Designing an antibody Fv against a DUF1330 protein

The target is a DUF1330 domain-containing protein from Alphaproteobacteria. The site is a mostly helical surface, rich in charged and polar side chains, with an adjoining loop.

Target sequence: MKGYWVCIYEKIHNEEKLKDYALKAKPAVEKFSGKFIIRGGKNRTNDGINSPRTVVVEFPDYNTAIECYDSKDYKEAHNILIGHAERHHQIVEGS

Starting antibody: VH: QVQLVQSGAEVKKPGASVKVSCKAFGYSITQYGVHWVRQAPGQGLEWVGWIKRNRGKTNYAQKFQGRVTMTRDTSISTAYMELSRLRSDDTAVYYCARFVNRGNMLDIWGQGTMVTVSS VL: DIQMTQSPSSVSASVGDRVTIACRASESISTILNWYQQRPGKAPQLLIYAAEVLESGVPSRFSGSGSGTDFTLTINSLQPEDFATYYCQQGYDDPLTFGGGTKLEIK

The predicted pose of the binder on its target:
């Protein structure tokens, strides 16, 4: 079963910090064989609070998705974004 | 509602072992790592080690390597720290704390467990 | 291990004062630096993470800044409940390491 990052942004306070984060996060994710299957594509919110950006990353399994998020490389990228965006980030096992 | 509740104070003799429990309420202990931090009377905070959320892997401070074991029992939402071959300078309050990977921070702390090692 | 040095080790101040506490890392830790408040007889409480972000419920009179090796915690307009010991902690590398603490005392 695959593992997934499901990340729904609620607010983006600083677009430049988001860009810097995304640039550094990409190689960190790919080091764990993560594949961006959704990365800020066109979206429409049907229920709940509107979201400007959704990101979904597919990993070989659930534990690899966790190890990526917990890795030093990802933490260095993510700290660029902390305080500059509000998001719901969840790690989920696929069916 | 989220809290960590630790086992009670312990008095031990040198050479003994102590096992401190840390029970989690209001969240799943599989979602967060647990760090153990101690504080000798009148002293600062000293990191002992942690058990990671993924597969229960552990990492210990070098000075405790070979004397400390950290485990968890996910069925009862409880983490444990066992320290062996106790000596008087192990006298301290031992805290468990929840590790949040966003920020690599310790957001919820247990109340602390006093461990006293005396002859 | 990354060594964290806090200064001063203690400071005396009055209610209403501004206090700044410094924390220095032995090597760059980016912004992966957290601050804790510990009141006497209590467990530490998270105050600031990622160098500058206030934990939920923390009053706006607290602020943090810095990156790399040099970080500060500033408390504006001290209140009676702010008299405590403050610790910085790096989360950049294992092992996590703490500063030696700064005891903030009422003058």
């Amino acid at each position: 079963m695959k593992g997934y990052w499901v990340c729904i942004y609620e607010k983006i306070h600083n677009e430049e910090k988001l860009k810097d984060y995304a640039l550094k996060a990409k190689p960190a994710v790919e080091k764990f064989s993560g594949k961006f299957i959704i990365r800020g594509g066109k979206n429409r919110t049907n229920d709940g609070i509107n979201s400007p950006r959704t990101v979904v990353v597919e990993f070989p399994d659930y534990n690899t998705a966790i190890e990526c998020y917990d890795s030093k490389d990802y933490k260095e990228a993510h700290n660029i974004l902390i305080g500059h965006a509000e998001r719901h980030h969840q790690i989920v096992e696929g069916s | 509602q989220v809290q960590l509740v630790q086992s009670g104070a312990e008095v031990k003799k040198p050479g003994a072992s102590v096992k401190v429990s840390c029970k989690a309420f209001g969240y799943s202990i599989t979602q967060y790592g647990v760090h153990w931090v101690r504080q000798a009377p009148g002293q600062g905070l000293e990191w002992v080690g942690w058990i990671k959320r993924n597969r229960g892997k552990t990492n210990y401070a070098q000075k405790f390597q070979g004397r400390v074991t950290m485990t968890r029992d996910t069925s009862i939402s409880t983490a444990y720290m066992e320290l062996s071959r106790l000596r008087s300078d192990d006298t301290a309050v031992y805290y468990c704390a929840r590790f949040v990977n966003r920020g690599n921070m310790l957001d919820i702390w247990g109340q602390g467990t006093m461990v006293t090692v005396s002859s | 291990d990354i060594q964290m040095t806090q200064s001063p080790s203690s400071v005396s101040a009055s209610v209403g004062d501004r206090v700044t506490i410094a924390c220095r890392a032995s090597e760059s830790i980016s912004t992966i630096l957290n601050w804790y408040q510990q009141r006497p007889g209590k467990a530490p409480q998270l105050l600031i993470y990622a160098a500058e972000v206030l934990e939920s419920g923390v009053p706006s009179r607290f602020s943090g800044s810095g990156s790399g090796t040099d970080f500060t915690l500033t408390i504006n307009s001290l209140q009676p409940e702010d008299f405590a010991t403050y610790y910085c902690q790096q989360g950049y590398d294992d092992p996590l390491t703490f500063g030696g603490g700064t005891k903030l005392e009422i003058k």

Every structure and every effect on binding described here comes from computation, with nothing measured in an experiment. Residues are numbered sequentially along each chain, not by an antibody convention. Antibody residues are marked heavy-chain or light-chain.

In the starting model, the heavy chain meets the target from Asn63 to His78, forming salt bridges with Glu67 and Asp70. The light chain covers target Lys72, Glu76, Asn79 and Ile82. Each round makes one edit to the parent, the best design so far.

1. Is light-chain I32F bad news for binding? Result: No, it is predicted to be good news. In CDR-L1, the isoleucine rests against target Asn79, whereas phenylalanine also reaches Lys75 and Glu76. Nearby, heavy-chain Asn101 gains contact with target Lys75, heavy-chain Asn104 hydrogen-bonds to that lysine, and light-chain Tyr92 gains a backbone hydrogen bond with target Lys72. The broad ring probably covers the helix better and settles its neighbours. The edit is carried forward.

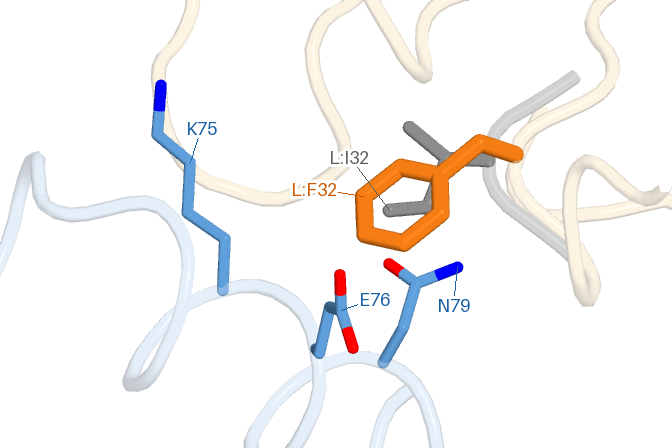
Light-chain I32F, with the old side chain in gray, the new one in orange, and target Lys75, Glu76 and Asn79 in blue. In every panel, a dashed line is a polar contact in that particular model; the text counts only contacts that most of the models share.

2. Does the light-chain D93G variant retain, exceed or fall short of the parent's binding? Result: It falls short in the prediction. The aspartate in CDR-L3 forms a salt bridge with target Lys72, while glycine makes no lasting contact. Losing the charge pair is the likely cost, and glycine may also loosen the loop. The parent stays.

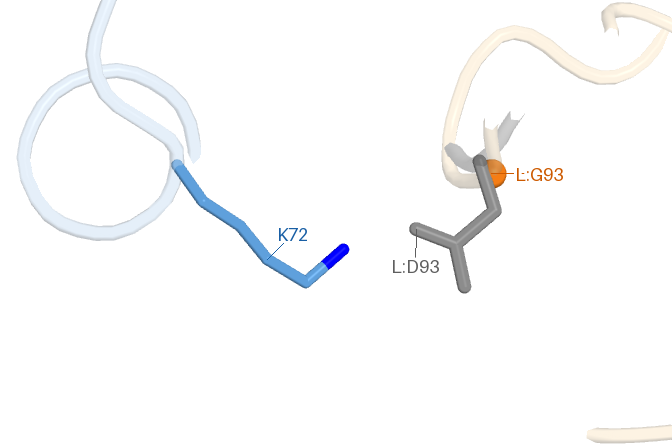
Light-chain D93G with target Lys72.

3. Is the antibody improved by heavy-chain S28T? Result: It appears not; predicted binding is about the same. Neither serine nor threonine at this CDR-H1 position holds a contact with the target, so the added methyl group seems to have nothing to act on. Serine stays.

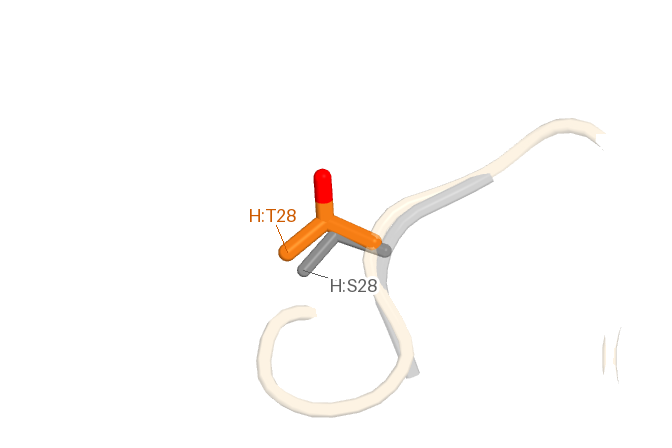
Heavy-chain S28T, with no target residue near enough to be drawn.

4. True or false: heavy-chain F99L strengthens binding? Result: False; modelled binding gets much weaker. The phenylalanine in CDR-H3 only grazes target Lys75, and leucine has no persistent contact. Heavy-chain Asn101 gains contact with target Asp70 but loses Lys75, and backbone hydrogen bonds vanish between light-chain Thr31 and target Asn79 and between light-chain Tyr92 and target Lys72. These scattered changes suggest that phenylalanine supports the shape of the binding loops. It remains in the parent.

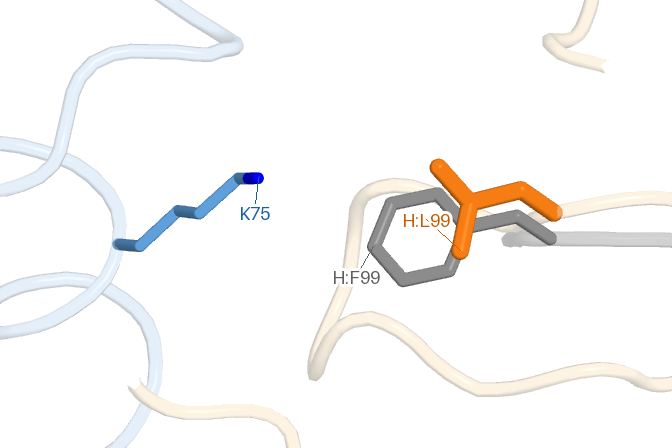
Heavy-chain F99L with target Lys75.

5. What is the call on heavy-chain N101R: keep, cut or indifferent? Result: Cut; predicted binding worsens greatly. The asparagine in CDR-H3 nestles against target Tyr69 and Lys75. With arginine, the model finds no reliable bound arrangement, so there are no new contacts to interpret. A long, positive side chain may fit poorly beside the target's lysine, but that is conjecture.

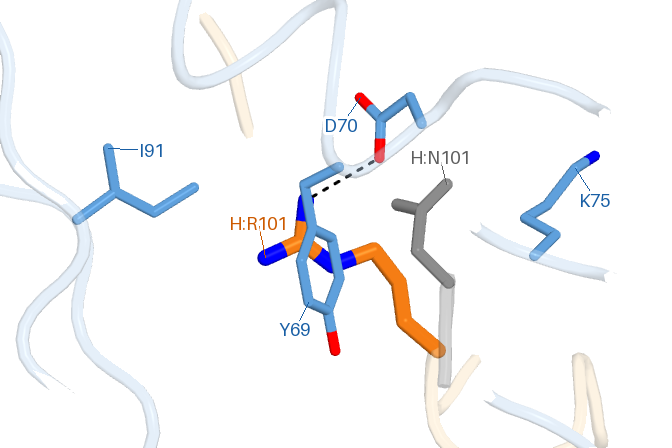
Heavy-chain N101R with target Tyr69, Asp70, Lys75 and Ile91.

6. Is light-chain T31L bad news for binding? Result: Yes, the prediction is weaker binding. The threonine in CDR-L1 hydrogen-bonds with target Asn79 through both backbone and side chain, whereas leucine merely leans on it. Light-chain Tyr92 also loses its backbone hydrogen bond with target Lys72 and its packing against Glu76. A small hydroxyl-bearing residue seems to suit the target's amide better than a larger hydrocarbon does. The edit is dropped.

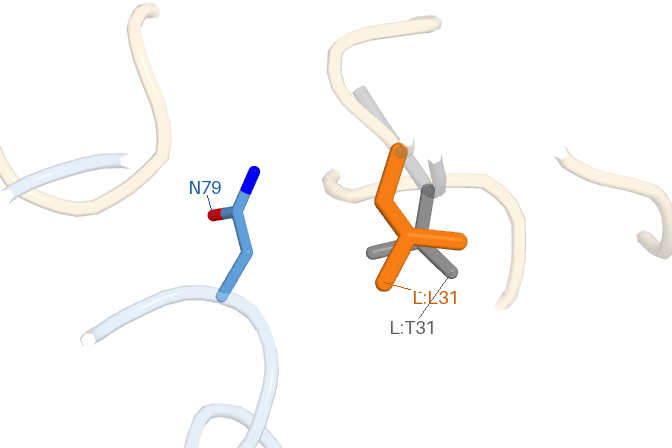
Light-chain T31L with target Asn79.

7. Does heavy-chain R55K retain, exceed or fall short of the parent's binding? Result: Its computed binding falls short. The arginine in CDR-H2 makes a salt bridge with target Glu67, but lysine, despite the same charge, finds no stable partner. The backbone hydrogen bond between light-chain Thr31 and target Asn79 goes too. Arginine's longer reach and forked tip probably matter here, and it stays.

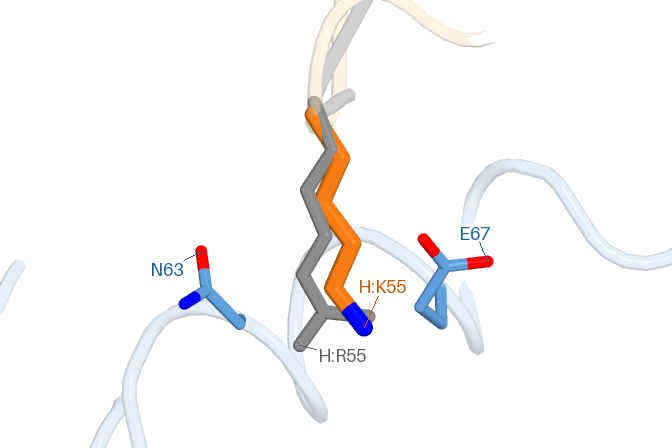
Heavy-chain R55K with target Asn63 and Glu67.

8. Is the antibody improved by light-chain E52F? Result: It appears so; predicted binding strengthens. The glutamate in CDR-L2 only brushes target His84, while phenylalanine lies against both Gly83 and His84. Glycine leaves its backbone exposed and histidine offers a ring, so this loop plausibly suits a flat aromatic side chain. The edit joins light-chain I32F in the parent.

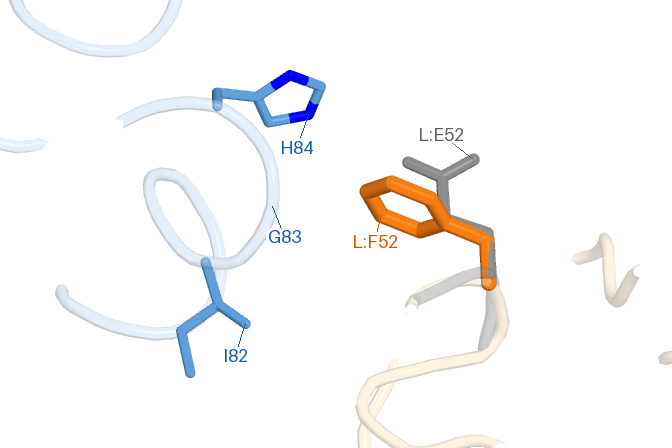
Light-chain E52F with target Ile82, Gly83 and His84.

9. True or false: light-chain F52W strengthens binding? Result: False; computed binding is essentially unchanged. Tryptophan covers target Gly83 and His84 just as phenylalanine does. The smaller ring apparently already uses the available surface, and the parent keeps it.

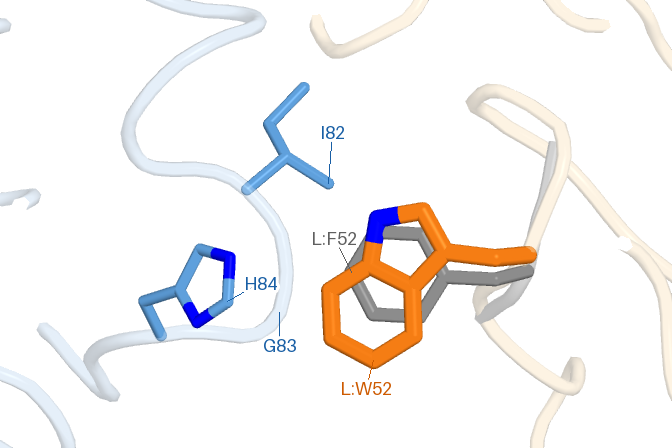
Light-chain F52W with target Ile82, Gly83 and His84.

10. Keep, cut or indifferent on heavy-chain N104Y? Result: Cut; modelled binding is far worse. The asparagine in CDR-H3 both touches and hydrogen-bonds to target Lys75, and tyrosine keeps only the packing. Light-chain Gly91 and Tyr92 gain backbone hydrogen bonds with that lysine, but heavy-chain Asn101 stops resting against it. Light-chain Phe32 also loses target Glu76, and light-chain Thr31 loses its backbone bond with target Asn79. The ring seems to disturb a polar network that the compact amide fits.

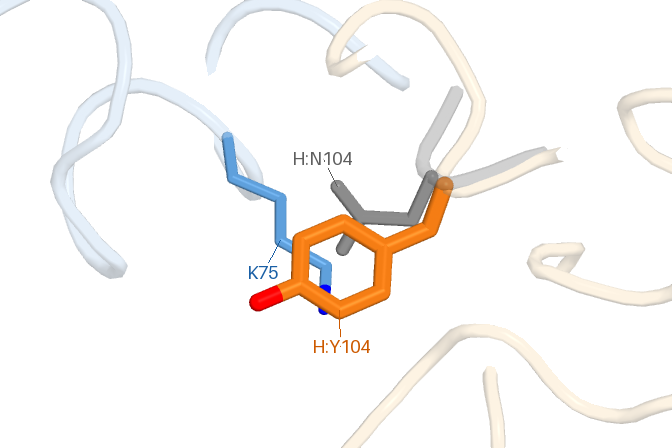
Heavy-chain N104Y with target Lys75.

11. Is heavy-chain F99Y bad news for binding? Result: Yes, binding is expected to weaken. Where phenylalanine scarcely reaches target Lys75, tyrosine forms a hydrogen bond with it, so the contacts do not explain the loss. Burying a hydroxyl in this part of CDR-H3 may cost more than the bond returns. Phenylalanine stays.

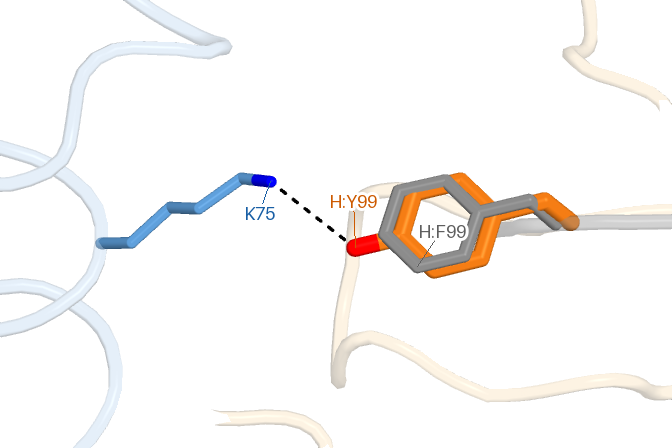
Heavy-chain F99Y with target Lys75.

12. Does light-chain G91S retain, exceed or fall short of the parent's binding? Result: It is predicted to exceed it. Neither residue at this CDR-L3 position keeps a contact with the target. Light-chain Thr31 even loses its backbone hydrogen bond with target Asn79, and light-chain Ala50 loses touch with target Ile82. The contacts leave the gain unexplained, though serine might stiffen the loop. The edit is carried forward.

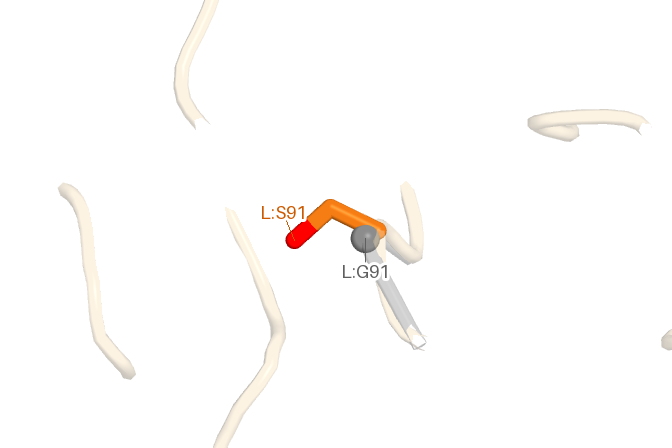
Light-chain G91S, with no target residue near enough to be drawn.

13. Is the antibody improved by light-chain Y92D? Result: It appears not; predicted binding worsens. The tyrosine in CDR-L3 lies across target Lys72 and Glu76 and hydrogen-bonds to the glutamate. Aspartate keeps the backbone bond with the lysine and adds a salt bridge to it, but brings negative charge close to the glutamate. Meanwhile light-chain Asp93 loses its own bridge to that lysine, and heavy-chain Asn101 loses contact with target Asp70. The edit seems to trade one bridge for another while adding repulsion, and it is dropped.

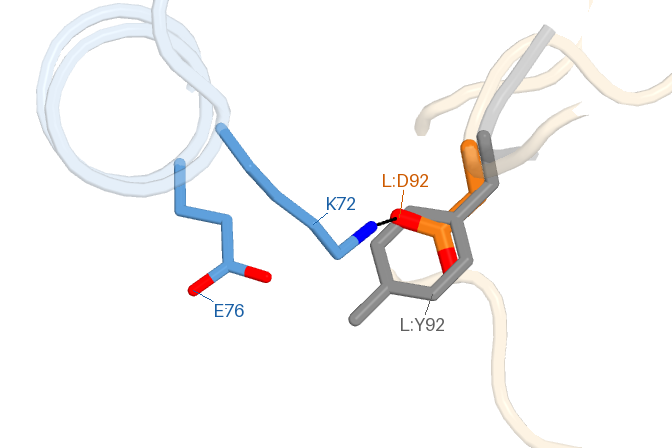
Light-chain Y92D with target Lys72 and Glu76.

14. True or false: light-chain Y92H strengthens binding? Result: False; modelled binding is about level. Histidine gives up tyrosine's packing but preserves the backbone hydrogen bond with target Lys72 and the hydrogen bond to Glu76. This suggests that a compatible partner for the glutamate matters more than ring size. Tyrosine stays.

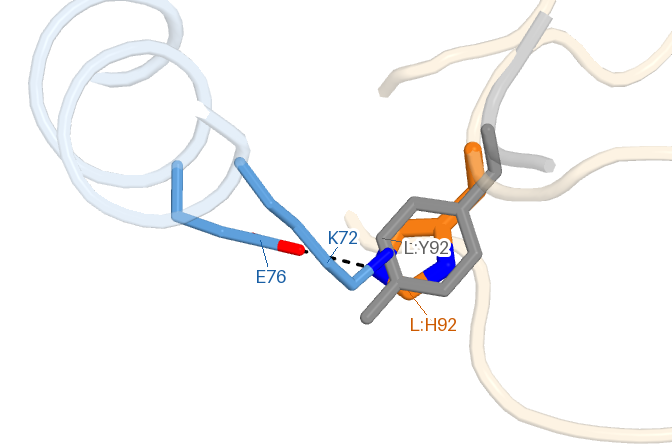
Light-chain Y92H with target Lys72 and Glu76.

15. What is the call on heavy-chain R102N: keep, cut or indifferent? Result: Cut; computed binding worsens. The arginine in CDR-H3 stretches along target His78 and Ile82, while asparagine reaches only the histidine. Light-chain Ser91 and Tyr92 gain backbone hydrogen bonds with target Lys75, but heavy-chain Asn104 loses its bond to that lysine, and heavy-chain Asn101 loses its packing against target Asp70 and Lys75. Arginine's length probably helps seat the loop.

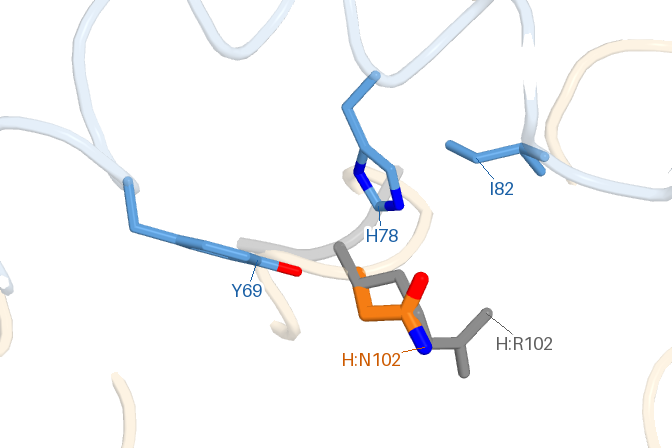
Heavy-chain R102N with target Tyr69, His78 and Ile82.

16. Is heavy-chain N104W bad news for binding? Result: Yes, predicted binding declines. Tryptophan spreads beyond target Lys75 to His78, Asn79 and Ile82, but lacks asparagine's hydrogen bond to the lysine. Heavy-chain Arg53 gains contact with target Ile66, light-chain Ser30 hydrogen-bonds to target Asn79, and light-chain Ser91 gains a backbone bond with target Lys75. However, heavy-chain Asn101 loses its packing against target Asp70 and Lys75, and light-chain Phe52 loses target His84. Wider coverage apparently fails to repay the disrupted polar fit, and asparagine stays.

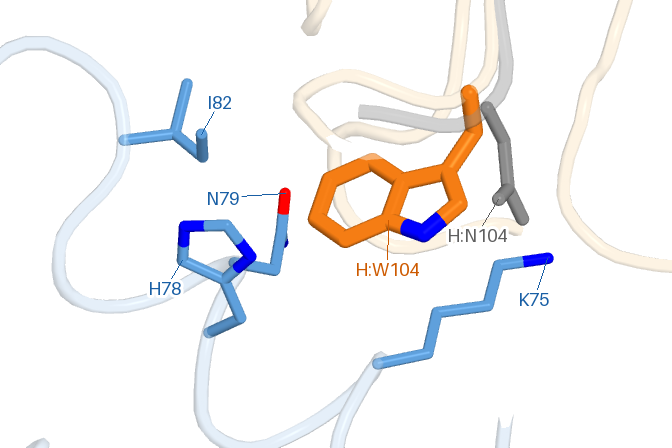
Heavy-chain N104W with target Lys75, His78, Asn79 and Ile82.

The best design carries light-chain I32F, E52F and G91S, with the heavy chain unchanged. It is predicted to bind far better than the starting antibody, and its interface is modelled with confidence.

Final antibody: VH: QVQLVQSGAEVKKPGASVKVSCKAFGYSITQYGVHWVRQAPGQGLEWVGWIKRNRGKTNYAQKFQGRVTMTRDTSISTAYMELSRLRSDDTAVYYCARFVNRGNMLDIWGQGTMVTVSS VL: DIQMTQSPSSVSASVGDRVTIACRASESISTFLNWYQQRPGKAPQLLIYAAFVLESGVPSRFSGSGSGTDFTLTINSLQPEDFATYYCQQSYDDPLTFGGGTKLEIK

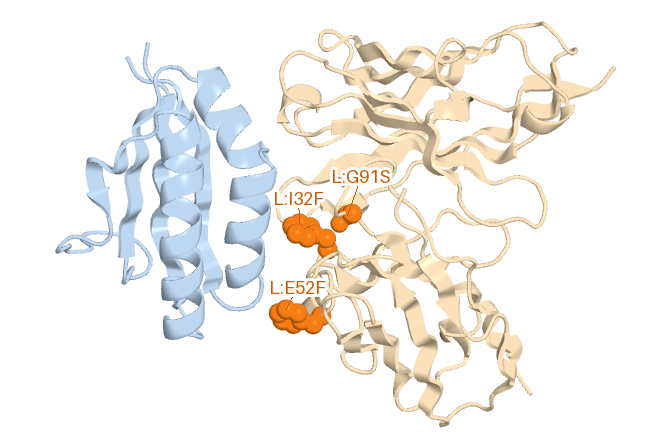
The whole final complex, with the target in pale blue, the antibody in pale orange, and side chains that differ from the start as orange spheres.

On the light chain, the predictions favor phenylalanine at 32, over target Lys75, Glu76 and Asn79, and phenylalanine or tryptophan at 52, over target Gly83 and His84. They favor hydrogen-bonding side chains at light-chain 31 (threonine, for target Asn79) and 92 (tyrosine or histidine, for target Glu76), along with light-chain Asp93 opposite target Lys72.

On the heavy chain, they favor Arg55 for target Glu67, the long side chain of Arg102 for target His78 and Ile82, and compact asparagines at 101 and 104 around target Lys75. Heavy-chain Phe99 and light-chain Ser91 are preferred despite little or no direct contact. Heavy-chain Arg53 pairs with target Asp70, and light-chain Tyr49 and Val53 cover target Ile82, though no round tests them.

The predictions argue against bulky replacements for those asparagines, negative charge beside target Glu76, and giving up established salt bridges or side-chain hydrogen bonds. They favor added aromatic surface where it leaves the polar network around target Lys75 intact.